Editing a minibinder against an Aspirillaceae cofactor biosynthesis protein

The target is a dinitrogenase iron-molybdenum cofactor biosynthesis domain-containing protein from Aquaspirillaceae, possibly a single domain of it.

Target sequence: MHIALTCQNRRTLSAHAGRCRHFLLTDGERFRSVELDISQTLRESMQGGDWSSHPLAGIEVLITAGVGAGLVQGLARHGIRTVISAQSLPASALAEWLADPQGRAAGHPESIGGGGSHCHF

Starting binder sequence: GEEEEEEAAGGFTEKELRKLLKGAFKDGASAEKLIKILARKFTGKEEKKKIKLVLRLAFMDSEEFEDDEFLDSFVKFLLKFMKKLKKKQQ

Predicted complex (target, then binder):
Amino acid sequence: MHIALTCQNRRTLSAHAGRCRHFLLTDGERFRSVELDISQTLRESMQGGDWSSHPLAGIEVLITAGVGAGLVQGLARHGIRTVISAQSLPASALAEWLADPQGRAAGHPESIGGGGSHCHF
Amino acid sequence: GEEEEEEAAGGFTEKELRKLLKGAFKDGASAEKLIKILARKFTGKEEKKKIKLVLRLAFMDSEEFEDDEFLDSFVKFLLKFMKKLKKKQQ
């Protein structure tokens, strides 16, 4: 089970998955932090190139506070399911998803309407 | 004030739990929010592996939570604490 969470300043789930450079990755047992080069953001990577060499290649699920519809479809072509969470805390978003992994929170473009958390650093 | 019945399970008291959660999140509100989500979403001991993964993320800067024995003890206490939360809401 390979999951990535968008992370803003190591503490807040990011609403901007395409521009996000910071991710928390897990294999189901441990976490590690990953910082993408600006040329390897998800938005840049979906415009072309070799996904298999991407730092996030191999993830099955991306958890984020927000994402654009084009990116959702791009990720889906690589077998990656996008999950949108209203939680600002990454641990809370992970808990929410693990409790219902069948994806009741499908990656809809409009599901990010005003999350209310503004913990930006 | 009204104090809850305290019972040490797995080597933790409720006071120790609150102190650890406050330290890990820099504020108690975020810690209580996580606990409430876990109590609502996870109903039994069979969810132990999922709870452990969530706690590793929440406390990823803490050396104590990298210790499997410590984490197992914390989860046992947390499950008991969440059961108390459900009884209070009934």

All structures and binding outcomes here are computed predictions, not measurements.

1. The first mutant is Leu57Tyr, with the starting binder as the reference. Leu57, in binder helix 3, packs against the target's Leu5, Leu24, Phe31, Pro90, Ala91 and Leu94. If this edit were made, predicted binding would be severely compromised. No reliable bound structure emerges, so new contacts cannot be read. A rigid aromatic ring is probably too bulky for this hydrophobic pocket.

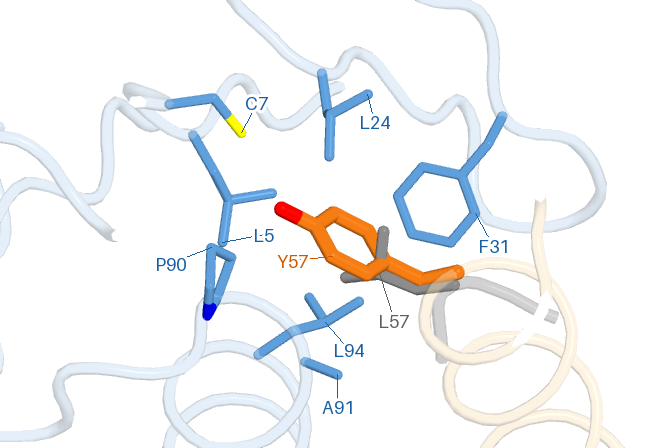
Leu57Tyr, with the old side chain in gray, the new one in orange and target residues, including Leu24, Phe31 and Leu94, in blue. Each close-up shows one of several predicted models, with close polar atoms joined by dashes; a bond that most other predictions lack is treated as absent in the text.

2. Lys26Arg changes a residue in binder helix 1 that rests against the target's Arg11, placing two positive charges close together. The variant is predicted to bind about as well as the reference. Arg26 no longer packs against Arg11 but stays near it, so the likely repulsion remains.

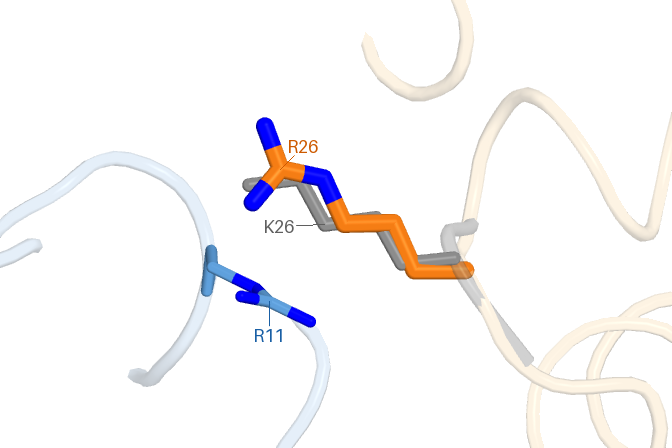
Lys26Arg beside target Arg11.

3. Asp68Glu lengthens an acidic side chain in binder helix 5 that only grazes the target's Arg30. Against the reference, the modelled binding comes out equivalent. Glu68 has no lasting contact with the target, while binder Leu53 picks up target Thr26. The extra reach yields no salt bridge, which may explain the indifference.

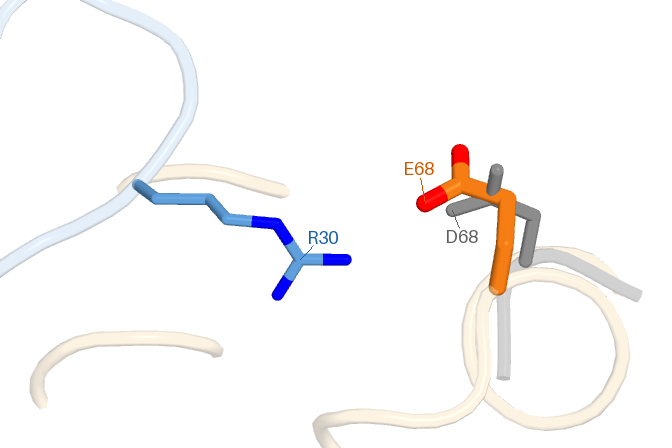
Asp68Glu with target Arg30.

4. Ala8Val edits a binder loop residue that has no stable contact with the target. The prediction is that binding is unchanged. Val8 also stays clear of the target, so its added hydrophobic surface presumably has nothing there to cover.

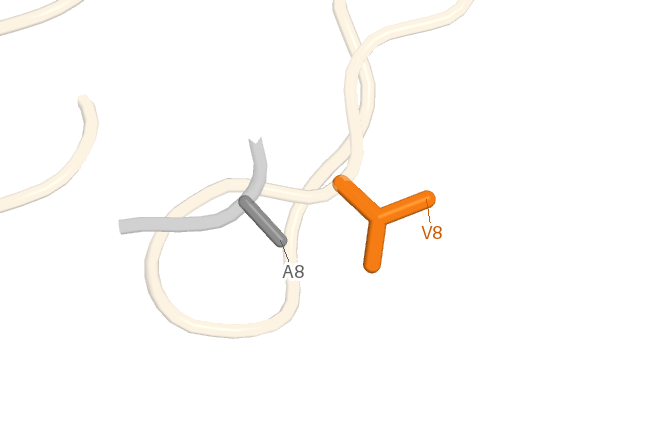
Ala8Val, with no target residue near enough to draw.

5. Lys33Gln removes a charge from binder helix 2, where the lysine brushes the target's Gln87. In terms of predicted binding, this is neither a gain nor a loss. Gln33 forms a hydrogen bond to Gln87, and binder Leu53 again meets target Thr26. A hydrogen bond at an exposed edge may do little more than replace one to water.

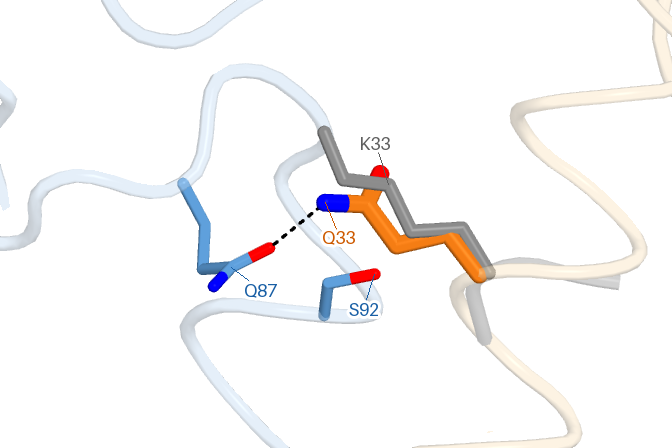
Lys33Gln near target Gln87 and Ser92.

6. Glu66Leu swaps an acid for a hydrophobic residue in binder helix 4, where Glu66 makes only glancing contact with the target's Arg30. It would seem that the edit leaves predicted affinity where it was. Leu66 is just as marginal a neighbour of Arg30, which suggests that neither side chain is close enough to matter. The starting binder remains the reference.

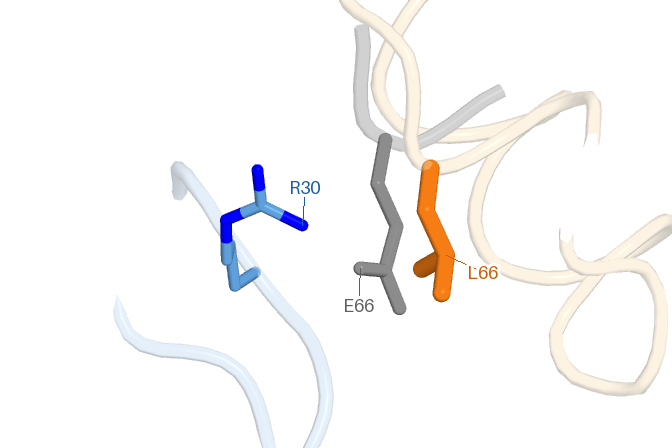
Glu66Leu with target Arg30.

7. Leu57Trp returns to the binder leucine lodged among target Leu5, Leu24, Phe31, Pro90, Ala91 and Leu94. Were this edit made, binding would be expected to suffer badly. As with tyrosine, no trustworthy complex is obtained. Tryptophan is strongly hydrophobic, so size and shape are a likelier obstacle for both rings than polarity.

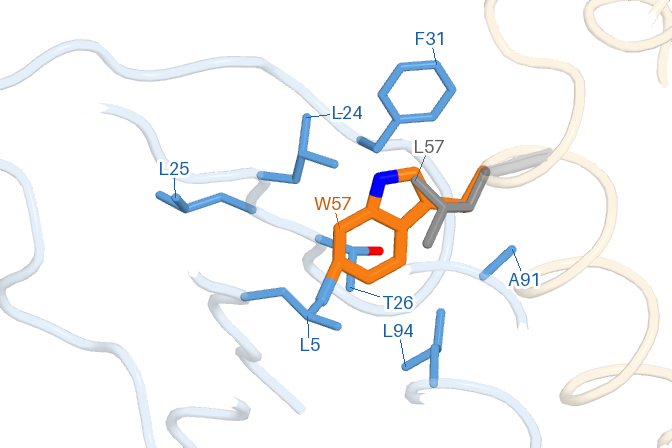
Leu57Trp among target residues including Leu5, Leu24, Phe31 and Leu94.

8. Ser30Asn alters a binder loop residue at the fringe of the target's Leu89. This variant and the reference are predicted to bind about equally. Asn30 also just skims Leu89, and exchanging one small polar group for another probably changes little beside a nonpolar side chain.

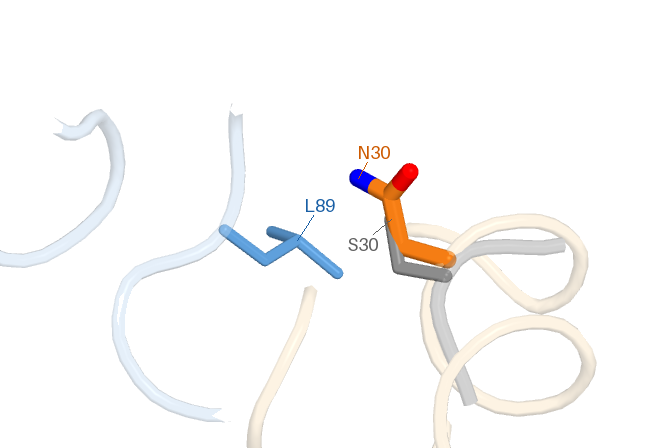
Ser30Asn near target Leu89.

9. Asp61Gln lies in the binder loop after helix 3, where the aspartate has no persistent target contact. Compared with the reference, the mutant is predicted to bind better. Gln61 hydrogen-bonds to the backbone of target Arg10 and Arg11 and packs against Pro90. The binder also shifts: its Glu64 now lies against target Arg11 and forms a salt bridge with it, and its Phe70 meets target Leu89. Binder Lys26 leaves Arg11, ending that like-charge pairing, and binder Leu34 leaves target Ala91. The longer, neutral amide probably reaches backbone groups that aspartate cannot, though the rearrangement may supply part of the gain. This mutant becomes the reference.

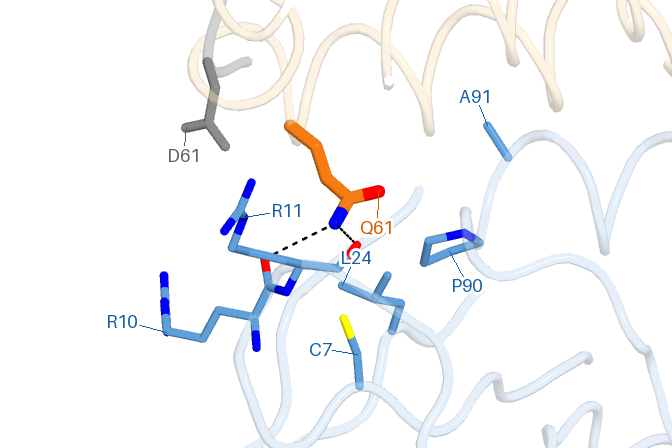
Asp61Gln near target Arg10, Arg11 and Pro90, with the old binder laid onto the new pose.

10. Phe81Ile edits binder helix 5, where the ring lies on the target helix at Ala95, Leu98 and Ala99. The computed verdict is improved binding. Ile81 keeps the same partners. Elsewhere, binder Leu53, Glu64 and Phe70 gain contact with target Arg30, Leu89 and Ser88, respectively. Binder Lys50 loses its hydrogen bond to the backbone of target Leu98, and binder Leu57 draws away from target Leu5 and Leu24. The smaller side chain may let the binder settle more comfortably, but this mixed exchange gives no clear explanation. The new reference carries both Asp61Gln and Phe81Ile.

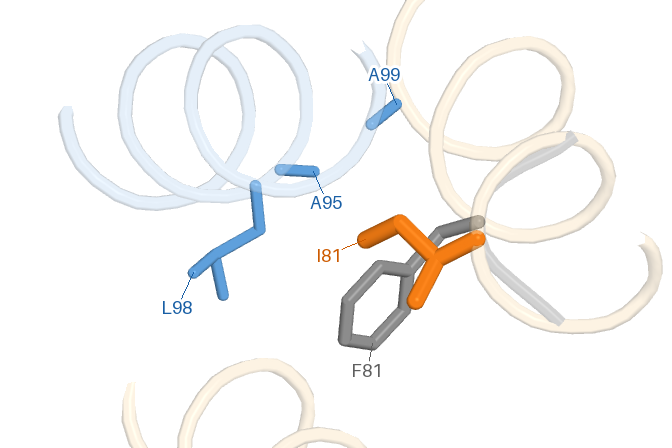
Phe81Ile against target Ala95, Leu98 and Ala99, with the old binder laid onto the new pose.

11. Ser73Ala removes a hydroxyl from binder helix 5 that hydrogen-bonds to the target's Gln87. For predicted binding, this is a large step backward. Ala73 has no stable target contact, and the binder moves. Its Leu34, Ile37 and Lys41 meet target Ala91, Ser92 and Ala99, but its Glu64 loses the salt bridge to target Arg11 and its Leu53 leaves target Arg30. Unlike the dispensable bond from binder Gln33 to the same partner, the serine's bond appears to hold the binder in position.

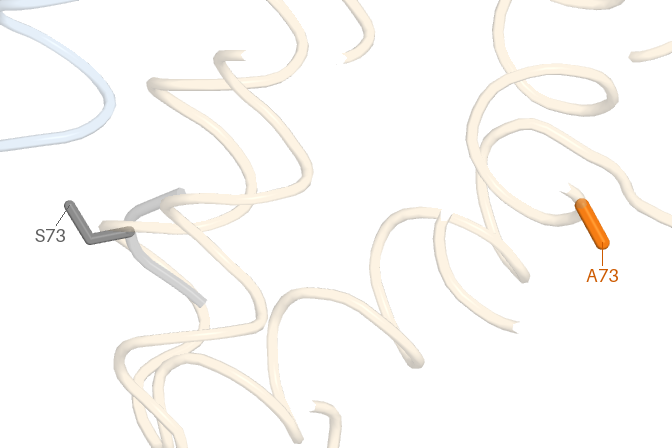
Ser73Ala, with the old binder laid onto the new pose and no target residue near enough to draw.

12. Ala58Leu enlarges a residue in binder helix 3 that lightly touches the target's Ala91. The edit appears to leave predicted affinity far lower. Leu58 does pack against Ala91, and some contacts form elsewhere, including binder Phe77 with target Ser92. However, binder Leu53, Glu64 and Phe70 lose target Arg30, Leu89 and Ser88. The larger side chain probably acts as a wedge, making a local contact at the expense of the wider fit.

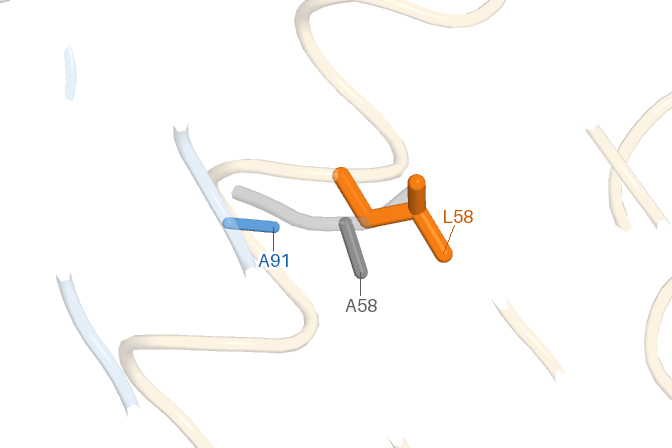
Ala58Leu facing target Ala91.

13. Glu64Arg reverses a charge in binder helix 4, where the glutamate lies against target Arg11 and Leu89 and forms a salt bridge with Arg11. If this edit were made, modelled binding would be weakened. Arg64 still touches Arg11, but loses the salt bridge and the Leu89 contact. Binder Leu57 regains target Leu5 and Leu24, while binder Phe70 leaves target Ser88. Turning attraction into repulsion is the likely cause, and the reference keeps its glutamate.

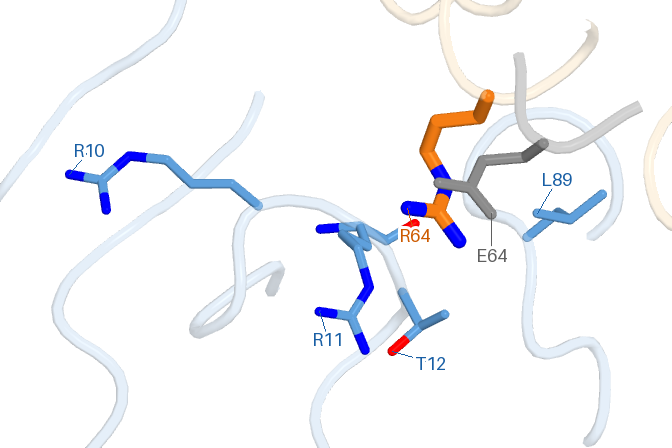
Glu64Arg near target Arg10, Arg11, Thr12 and Leu89.

14. Leu57Ile changes the branching of the binder's pocket residue, which in the current reference contacts target Phe31, Pro90, Ala91 and Leu94. The variant is expected to bind about equally well. Ile57 keeps Phe31 and Ala91 and trades Pro90 and Leu94 for Leu24, while binder Arg56 loses its hydrogen bond to the backbone of target Glu29. The pocket seems to accept either aliphatic shape at this size, in contrast to the aromatic rings. Leucine stays.

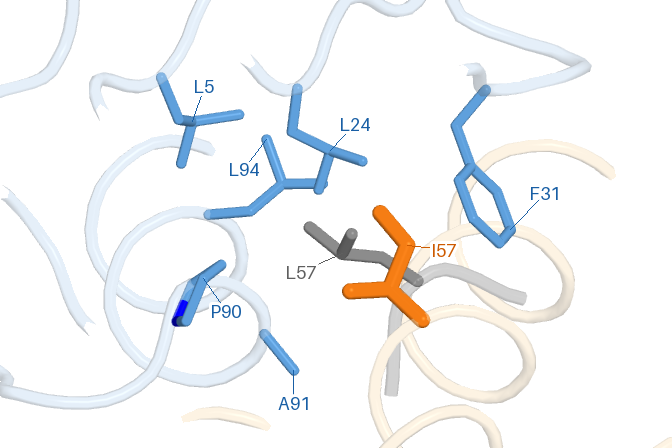
Leu57Ile among target Leu5, Leu24, Phe31, Pro90, Ala91 and Leu94.

15. Leu53Tyr sits one turn earlier in binder helix 3, where the leucine nestles against target Thr26, Gly28, Arg30 and Phe31. Set against the reference, its computed binding is much worse. Tyr53 contacts Gly28, Glu29 and Phe31 but gives up Thr26 and Arg30, and binder Gln61 gains a hydrogen bond to the backbone of target Ala91. The ring is probably too long and rigid to tuck against this target loop as leucine does.

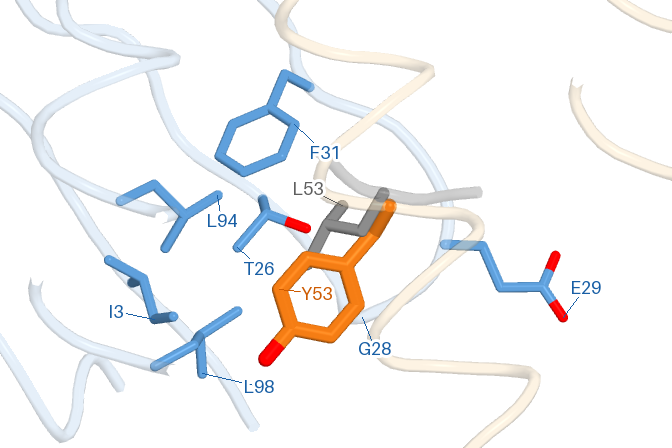
Leu53Tyr near target residues including Thr26, Gly28, Glu29 and Phe31.

16. Ala58Glu puts an acid in place of the binder alanine that grazes target Ala91. The prediction is sharply weakened binding. Glu58 presses on Ala91 and the binder is displaced: its Phe42 reaches target Ala95, Leu98 and Ala99, but its Gln61 loses the hydrogen bond to the backbone of target Arg11, and its Glu64 no longer packs against that arginine. Since leucine also fares badly here, crowding is the likely shared cause, perhaps compounded by a charge against a nonpolar surface.

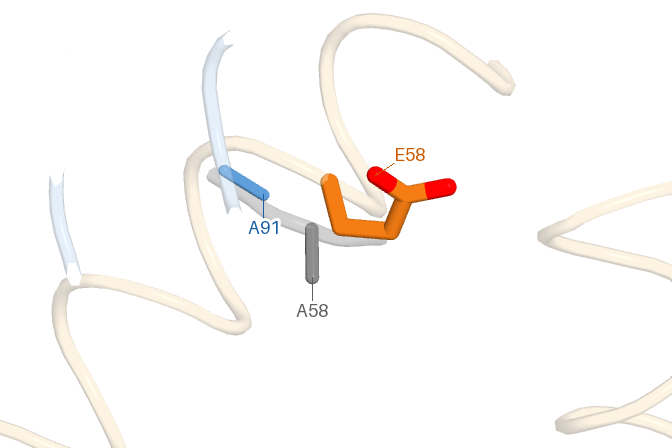
Ala58Glu facing target Ala91.

17. Phe65Tyr adds a hydroxyl to a ring in binder helix 4 that rests on the target's Leu89. In terms of predicted binding, this is an improvement over the reference. Tyr65 keeps the Leu89 contact and shows no new hydrogen bond to the target, so the contacts do not explain the gain. The edit is carried forward.

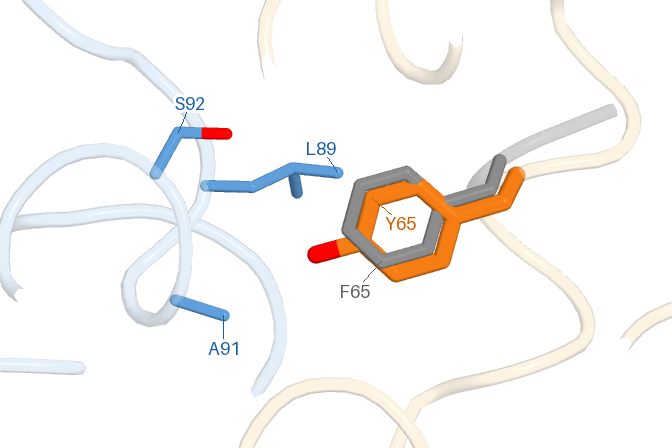
Phe65Tyr near target Leu89, Ala91 and Ser92.

The best design overall combines Asp61Gln, Phe81Ile and Phe65Tyr. It has a confidently modelled interface and is predicted to bind far better than the starting binder.

Final binder sequence: GEEEEEEAAGGFTEKELRKLLKGAFKDGASAEKLIKILARKFTGKEEKKKIKLVLRLAFMQSEEYEDDEFLDSFVKFLLKIMKKLKKKQQ

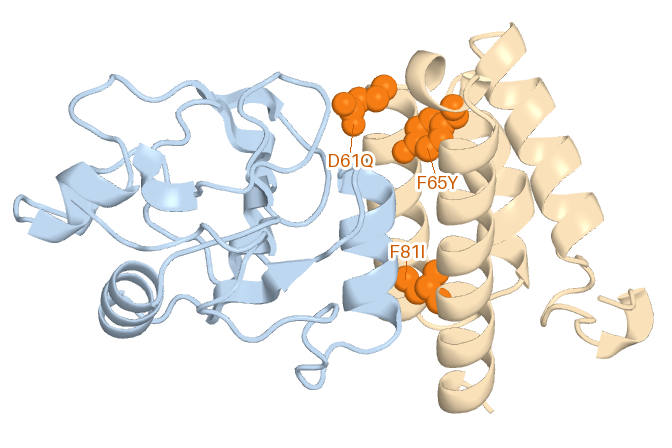
The final complex, with the target in pale blue, the binder in pale orange and side chains that differ from the start as orange spheres.

For this target, the predictions favor a hydrophobic core of medium-sized aliphatic side chains. Binder position 57 takes leucine or isoleucine against target Phe31 and Ala91, and position 53 suits leucine beside target Thr26, Gly28 and Phe31. Isoleucine is preferred to phenylalanine at binder position 81, over target Leu98 and Ala99, while position 58, facing target Ala91, does best as a small alanine. Aromatic rings have a place around target Leu89, where binder Phe70 packs and tyrosine is favored over phenylalanine at position 65. Binder Val54, Met60, Phe74 and Phe77 also add packing in the final model, but none was varied.

Around that core, the predictions favor well-placed polar groups on the binder: glutamine at 61 to reach the backbone at target Arg11, glutamate at 64 to pair with that arginine's charge, and serine at 73 to hydrogen-bond with target Gln87. They argue against large aromatic rings at binder positions 53 and 57, added bulk at 58, a positive charge at 64 and loss of the hydroxyl at 73. The edits tried at binder positions 8, 26, 30, 33, 66 and 68, on or beyond the rim of the interface, make little difference to predicted binding.